A phenylalanine sits on a helix of today's target, a response regulator receiver protein from Geobacteraceae. Together with an isoleucine and a methionine it forms a hydrophobic patch, flanked by one loop rich in acidic residues and another that presents an asparagine.

Here is the target: MARILLIDDDPQVRTVLKGFLQIGGHRVIEAENGRQGQRRLLDEQVDLVITDIVMPESDGFEVIMSSARKDSSLKIIAITGGSPNLTQQTLLTIAQRMPVSKVLAKPVTCEVLLTAVQDALAATAPQQLL

And here is our starting binder, a nanobody: EVQLLESGGGEVQPGGSLRLSCAASGFTISGKMMSWYRQAPGKQREWVSVISTGGYTFYAESVKGRFTISRDNAKNTLYLQMSSLRAEDTAVYYCAKIGFRPYESSDNYWGQGTLVTVKP

Folding the sequences together gives this model.
Amino acid sequence: MARILLIDDDPQVRTVLKGFLQIGGHRVIEAENGRQGQRRLLDEQVDLVITDIVMPESDGFEVIMSSARKDSSLKIIAITGGSPNLTQQTLLTIAQRMPVSKVLAKPVTCEVLLTAVQDALAATAPQQLL
Amino acid sequence: EVQLLESGGGEVQPGGSLRLSCAASGFTISGKMMSWYRQAPGKQREWVSVISTGGYTFYAESVKGRFTISRDNAKNTLYLQMSSLRAEDTAVYYCAKIGFRPYESSDNYWGQGTLVTVKP
Repeated sequence: MARILLIDDDPQVRTVLKGFLQIGGHRVIEAENGRQGQRRLLDEQVDLVITDIVMPESDGFEVIMSSARKDSSLKIIAITGGSPNLTQQTLLTIAQRMPVSKVLAKPVTCEVLLTAVQDALAATAPQQLL
Repeated sequence: EVQLLESGGGEVQPGGSLRLSCAASGFTISGKMMSWYRQAPGKQREWVSVISTGGYTFYAESVKGRFTISRDNAKNTLYLQMSSLRAEDTAVYYCAKIGFRPYESSDNYWGQGTLVTVKP
């Protein structure tokens, strides 16, 4: 149904999330870091980006901000588990101020992920509007 | 060995300015997520600012518009430019390297801190 770019540097997490999205009937394009993800956005038609925040090479902030600058209609979901020196709660607070449809805390269940995807794809703009 | 050494703290009047520096050694700050934290006497350490791998900056609401995080890759140094300082900004300020793996403590580092005192 949708073409989803999934960006996560943990191959086990990425494999699980890809499986969930495929259960939802979506086509998944994978990237293992933000730089590869940004390259995919140039090369592929993408309806929705799902990105981790704390990643090597190019973090999720880079992905979100560059994607929104290039195409403000692109739907973005951020996922975060945090880091010892940048907690999940701090990341959730920062991400709420970014042009994303939803921010999810790791670990993410199939239900939670597919619901967030459906809600993001149904929205006409980032969730900064009522 | 990875080290982060903060400097530039001191006493300042309300409304004043200071620039904090964090000299990094043992790794390059280019392409890393770096952060400033602070801890006021008797308080928990709180997040102040973060700079992303590519240079996007984010701030705690209490300092937004007054503080600026930046880095100089050639000097391997992180900065916090503080302006319009208030008494509530009095704290020990810490530089931090943000690791990519939550369970890898060797990828996360803190400095020893530099004291900033804003007179009441």

We number each chain sequentially, without an antibody numbering scheme. Every structure is modelled, and every verdict on binding is a prediction drawn from that model, not a measurement. Each step mutates the baseline, our best design so far, and only improvements are carried forward.

We begin with p.Phe58Tyr, which scores below the baseline. The binder's Phe58, in CDR2, rests against the target's Phe61, Ile94 and Met98. With tyrosine, the binder cannot be placed reliably, so we have no new contacts to read. Plausibly, a hydroxyl is unwelcome on so oily a surface.

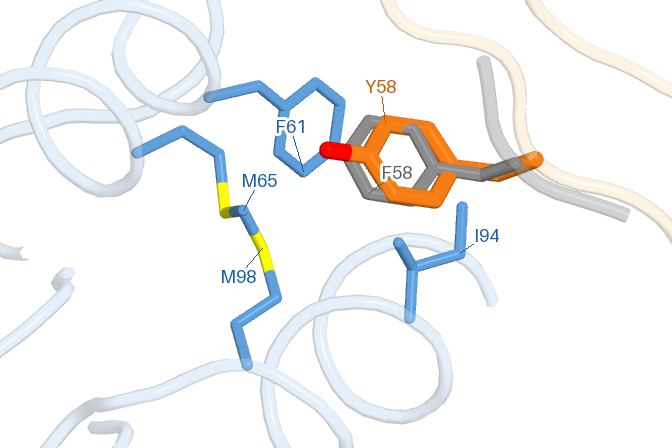
Here is p.Phe58Tyr, with the old side chain gray, the new one orange, and the target's Phe61, Met65, Ile94 and Met98 blue. Here and below, any dashes link polar atoms that lie close in one sampled model; a bond that most other predictions lack is treated as absent in the text.

Next we pair p.Val50Ile with p.Ser52Ala, both in CDR2, and predicted affinity holds about level. The larger isoleucine meets the target's Leu86, which valine only grazed. Alanine still touches the target's Phe61 but trades serine's hydrogen bond to Glu62 for simple contact. A gain and a loss may be cancelling.

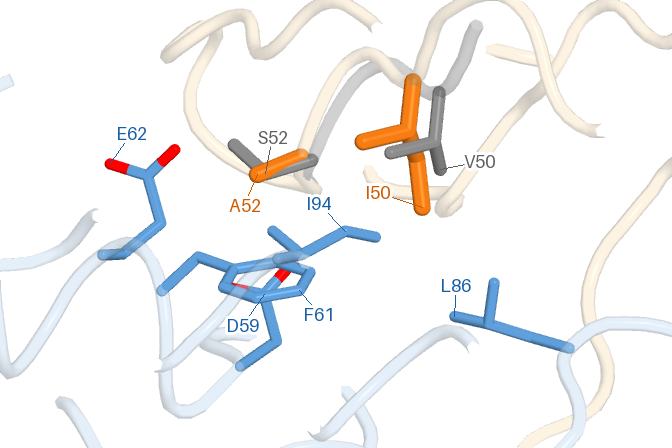
We see p.Val50Ile and p.Ser52Ala among the target's Phe61, Glu62, Leu86 and Ile94.

With p.Phe58Thr, predicted binding is weaker. Again there is no trustworthy model of the complex. We can only infer that a short, polar side chain cannot cover the target's Phe61, Ile94 and Met98 as the ring does.

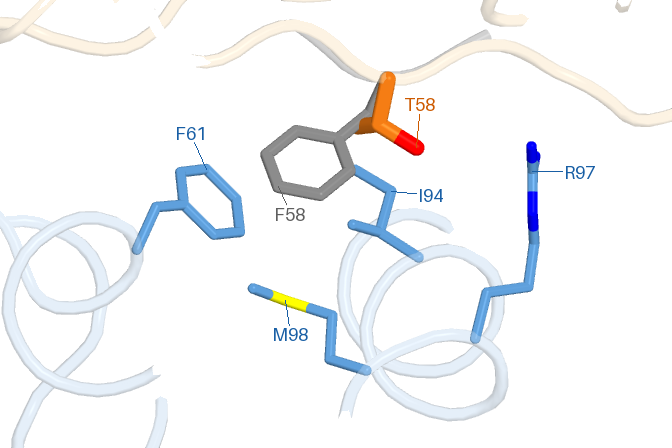
This is p.Phe58Thr beside the target's Phe61, Ile94, Arg97 and Met98.

In CDR3 we try p.Pro102Arg, and predicted affinity rises. Proline only brushed the target's Ser83 and Pro84. Arginine, long and positively charged, reaches the target's Asp10 and forms a salt bridge, a likely source of the gain. Arg102 joins the baseline.

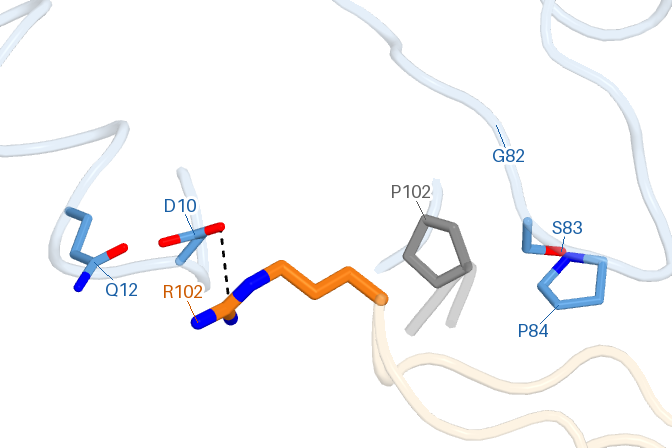
Around p.Pro102Arg lie the target's Asp10, Gln12, Ser83 and Pro84.

Back in CDR2, p.Thr53Val scores below that baseline. Threonine hydrogen-bonds to both the side chain and the backbone of the target's Asp59. Valine has nearly the same shape but no hydroxyl, and keeps only the bond made by its own backbone. That suggests the hydroxyl is what counts here.

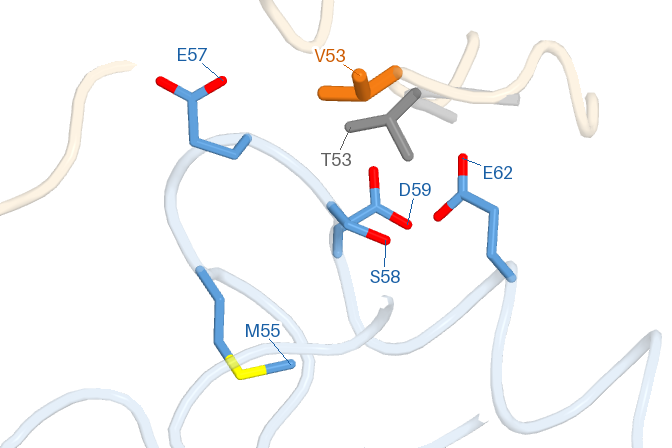
We see p.Thr53Val with the target's Glu57, Ser58 and Asp59.

The CDR3 mutation p.Asn108Val leaves predicted affinity about the same. Asparagine lay against the target's Pro84 and Asn85, whereas valine meets its Thr87 as the whole binder shifts. The framework picks up contacts with the target's Leu86 and Thr90, while hydrogen bonds to its Asn85 disappear. It looks like an even trade.

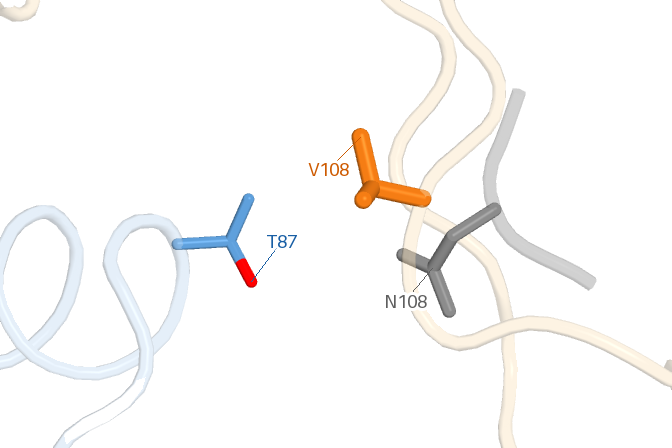
Here p.Asn108Val appears near the target's Thr87, with the old binder laid onto the new pose.

Now take p.Phe58Leu: predicted affinity falls sharply. Leucine is hydrophobic too, but lacks the flat ring that covers the target's Phe61, Ile94 and Met98. No dependable pose emerges, so the idea that shape matters as well as oiliness remains an inference.

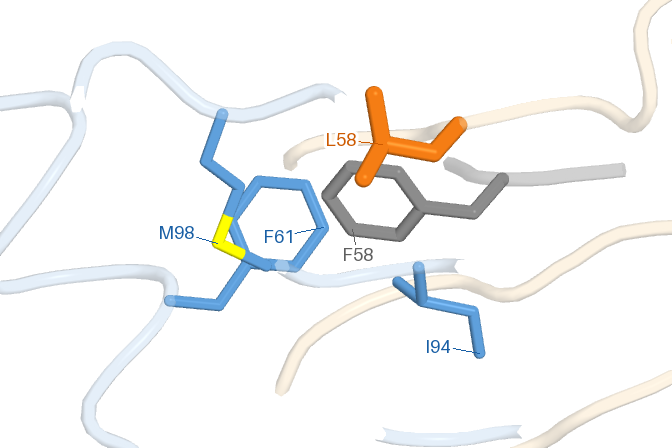
The target's Phe61, Ile94 and Met98 surround p.Phe58Leu.

With p.Lys97Asn in CDR3, the design scores about level with the baseline. Both residues hydrogen-bond to the target's Asn85 through their backbone, which probably explains why the side chain makes little difference.

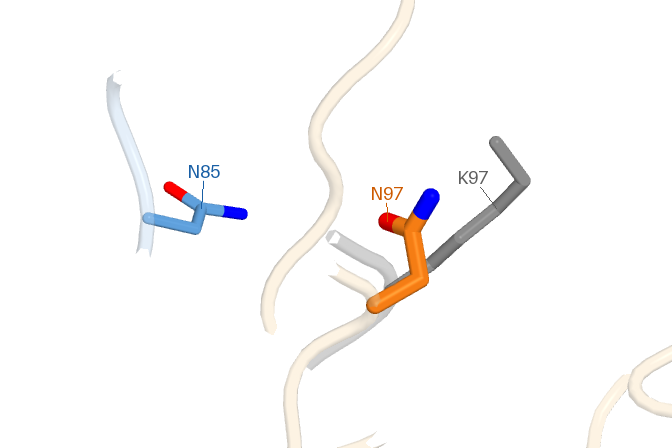
This is p.Lys97Asn next to the target's Asn85.

The next step combines p.Thr53His and p.Phe100His, and predicted affinity decreases. The binder's His53 spreads along the target's Glu57, Ser58 and Asp59, bonding to the backbone of Glu57, but loses threonine's side-chain bonds to Asp59. In CDR3, His100 only skims the target's Val54, Met55 and Pro56, where phenylalanine sat snugly. Either loss could be responsible.

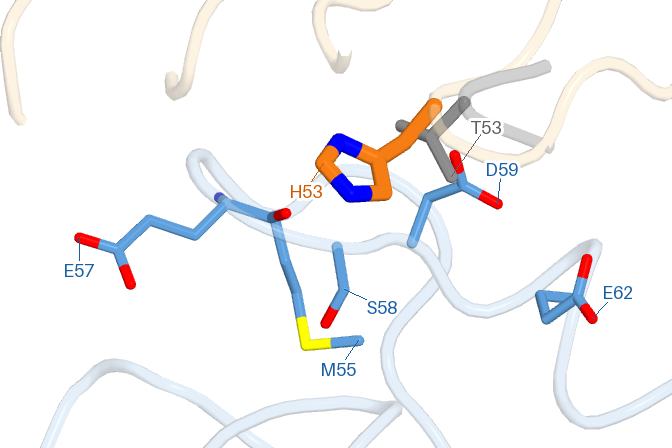
We see p.Thr53His along the target's Glu57, Ser58 and Asp59.

With p.Asn108Ala, predicted binding is stronger. Alanine gives up the target's Pro84 but stays against its Asn85. The binder's Gly99 gains backbone hydrogen bonds to the target's Ser83 and Asn85, and the binder's Trp47 reaches the target's Leu86, although framework Trp110 loses its hydrogen bond to that asparagine. Perhaps a small side chain lets the loops settle together, where valine rearranged them. We keep Ala108.

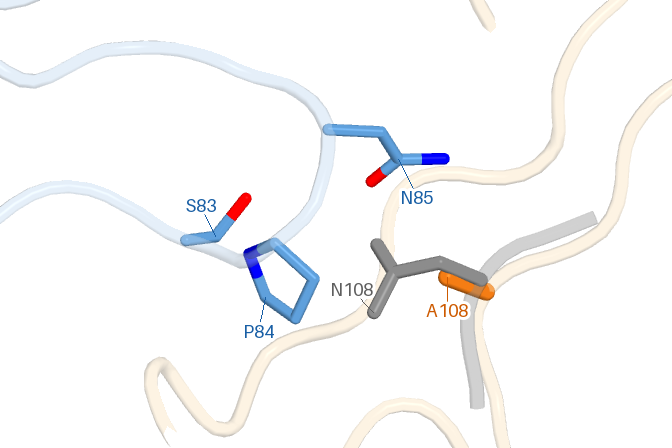
Here is p.Asn108Ala beside the target's Ser83, Pro84 and Asn85.

Nearby in CDR3, p.Ser105Thr leaves predicted binding essentially unchanged. Serine had only a glancing contact with the target's Pro84, and threonine has no lasting partner, so little seems to be at stake.

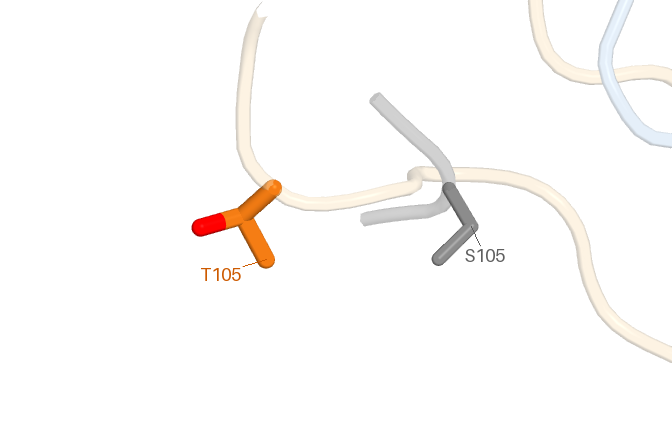
For p.Ser105Thr, the old binder is laid onto the new pose, with no target residue close enough to draw.

Now p.Phe100Val comes with p.Glu104Asp, and predicted affinity increases. Valine holds the target's Met55 and Pro56 but lets go of its Val54. The binder's Asp104, like the glutamate before it, hardly reaches the target's Pro84. These contacts don't explain the gain, and neither mutation can take sole credit. Both enter the baseline.

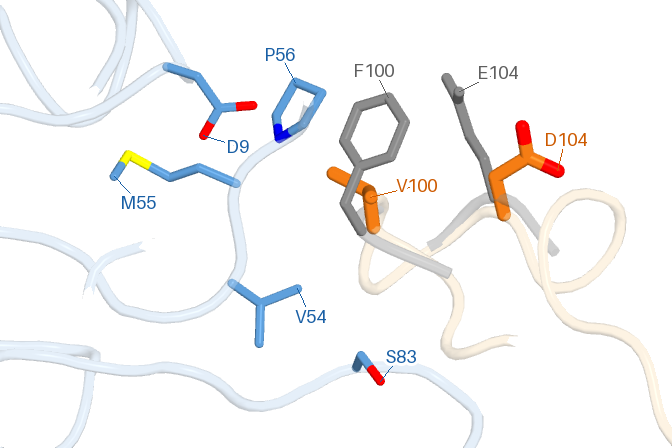
We see p.Phe100Val and p.Glu104Asp with the target's Val54, Met55, Pro56 and Ser83.

On this baseline we repeat p.Phe58Leu, and it scores far below. This time we have a pose to read: leucine touches the target's Phe61 and Ile94 but misses its Met98. The binder's Arg101 also loses its salt bridge to the target's Asp9, despite some added packing elsewhere. Leucine appears unable to span the patch.

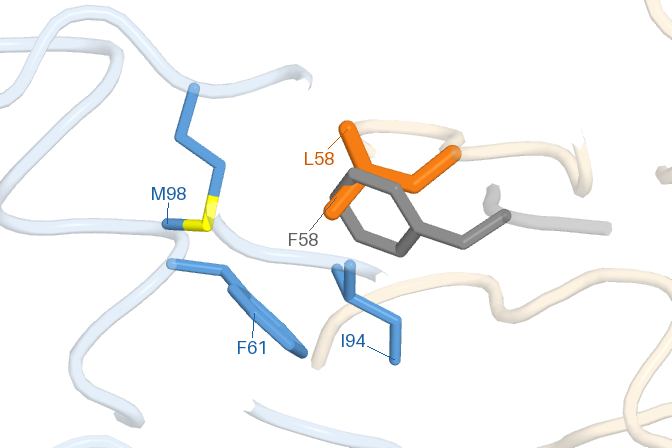
Here p.Phe58Leu faces the target's Phe61, Ile94 and Met98.

Pairing p.Tyr56His with p.Tyr59Gln in CDR2 keeps predicted affinity about steady. The binder's His56 still leans on the target's Met65, and hydrogen-bonds to its Glu62 where tyrosine simply lay against it. The binder's position 59 goes from no stable contact to a faint one with the target's Arg97. The pair seems tolerated.

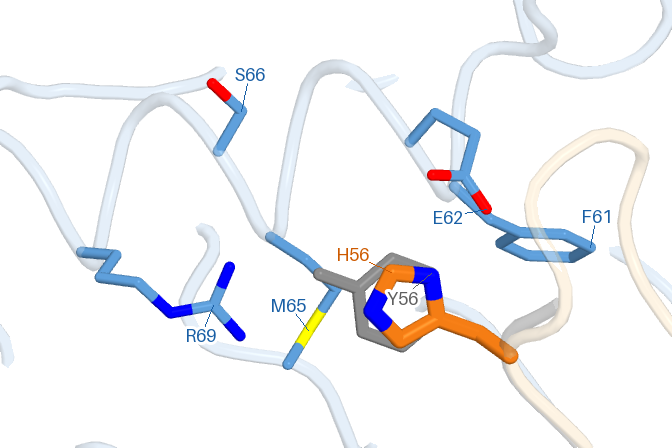
This view shows p.Tyr56His near the target's Glu62, Met65, Ser66 and Arg69.

A design carrying p.Gly54Ile and p.Val100Ile is expected to be a weaker binder. In CDR2, Ile54 presses on the target's Glu62, which glycine scarcely met, while in CDR3, Ile100 keeps valine's contacts with the target's Met55 and Pro56. An oily group beside a charge, or the loss of glycine's flexibility, might be costly, but this step cannot separate the mutations.

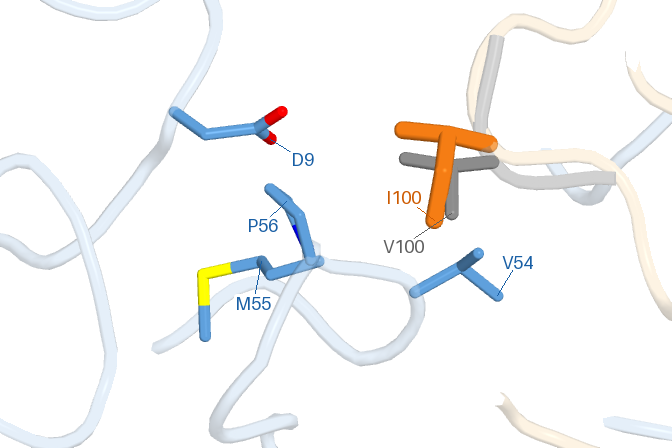
We see p.Val100Ile with the target's Asp9, Val54, Met55 and Pro56.

With p.Ile98His in CDR3, predicted binding is far weaker. Histidine touches the target's Asn85 and Leu86, as isoleucine did, and even adds a hydrogen bond to that asparagine's backbone. But although some contacts appear elsewhere, the binder's Trp47, Gly99 and Val100 lose their links to the target's Leu86, Asn85 and Met55, respectively. A polar ring probably fits poorly here and unsettles its neighbours.

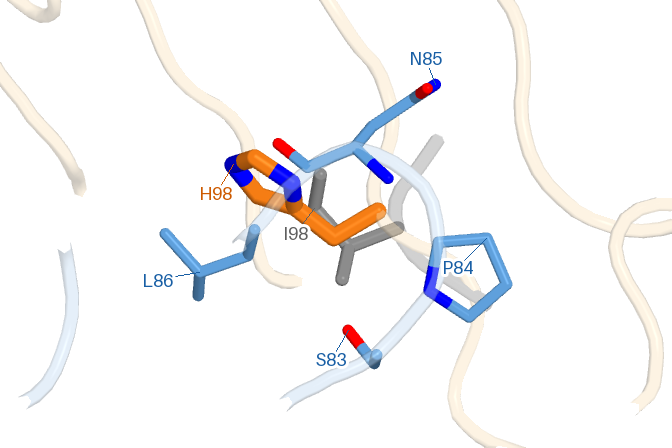
Here p.Ile98His sits by the target's Ser83, Pro84, Asn85 and Leu86.

Together, p.Met34Phe in CDR1 and p.Tyr103Ser in CDR3 score on a par with the baseline. Neither position steadily engages the target, before or after. Elsewhere, the binder's Gly31 gains a backbone hydrogen bond with the target's Glu57, and the binder's Arg101 loses its salt bridge.

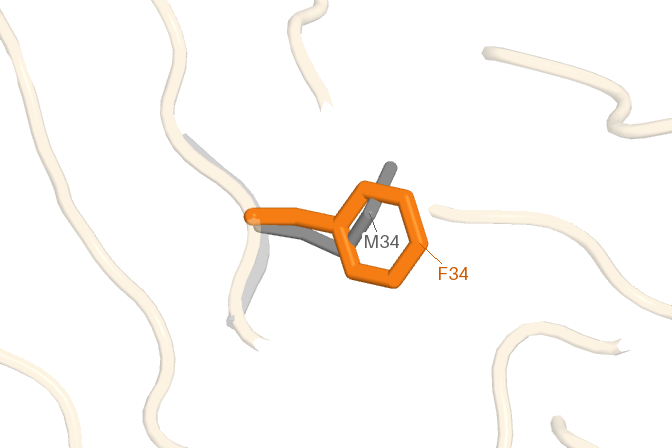
This is p.Met34Phe, with no target residue near enough to draw.

With p.Val100Tyr, predicted affinity stays about where it was. Tyrosine keeps the target's Met55 and Pro56 and adds its Val54. The extra reach apparently buys nothing, and valine stays.

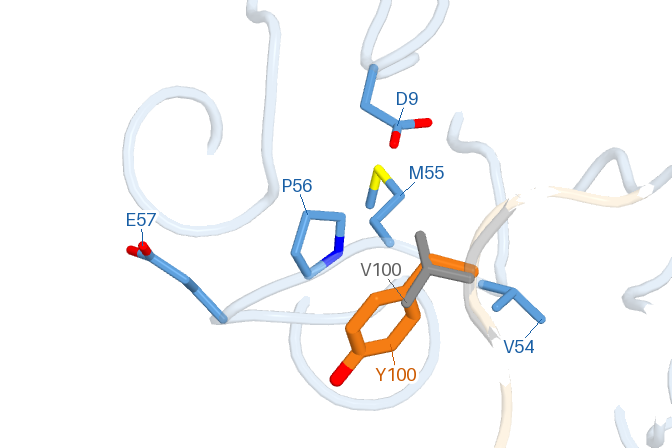
We see p.Val100Tyr against the target's Val54, Met55 and Pro56.

So the best design of the series carries p.Phe100Val, p.Pro102Arg, p.Glu104Asp and p.Asn108Ala. It scores far above the start, and its interface is modelled with confidence.

Here is its sequence: EVQLLESGGGEVQPGGSLRLSCAASGFTISGKMMSWYRQAPGKQREWVSVISTGGYTFYAESVKGRFTISRDNAKNTLYLQMSSLRAEDTAVYYCAKIGVRRYDSSDAYWGQGTLVTVKP

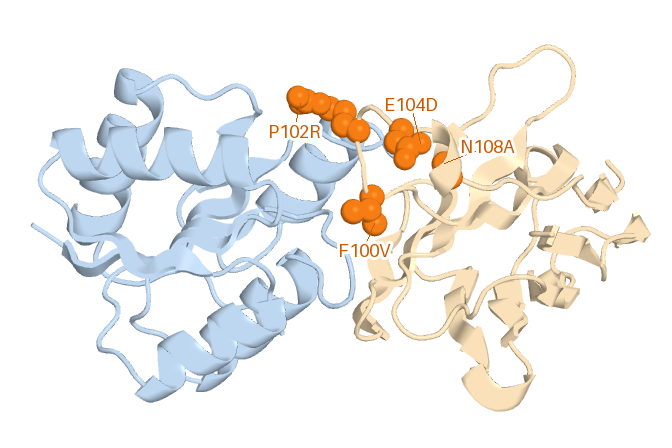
The whole final complex shows the target in pale blue and the binder in pale orange, with side chains that differ from the start as orange spheres.

What, then, does this target want? The predictions favor phenylalanine at binder position 58, spanning the target's Phe61, Ile94 and Met98, with framework Trp47 covering hydrophobic surface alongside. They favor threonine at binder position 53, offering its hydroxyl to the target's Asp59. Against the target's Asn85 loop, they favor a CDR3 with hydrophobic Ile98, small Ala108 and a backbone available for hydrogen bonds.

They also prefer arginine to proline at binder position 102, although in the final model it lies against the target's Gly81 and no longer bridges to Asp10. At binder position 100, valine and tyrosine serve about equally against the target's Met55 and Pro56.

And the predictions advise against swapping the binder's Phe58 for tyrosine, threonine or leucine, stripping the hydroxyl from its Thr53, or replacing its Ile98 with histidine. Bulk at its Gly54 is also suspect, though we have seen that only alongside another mutation.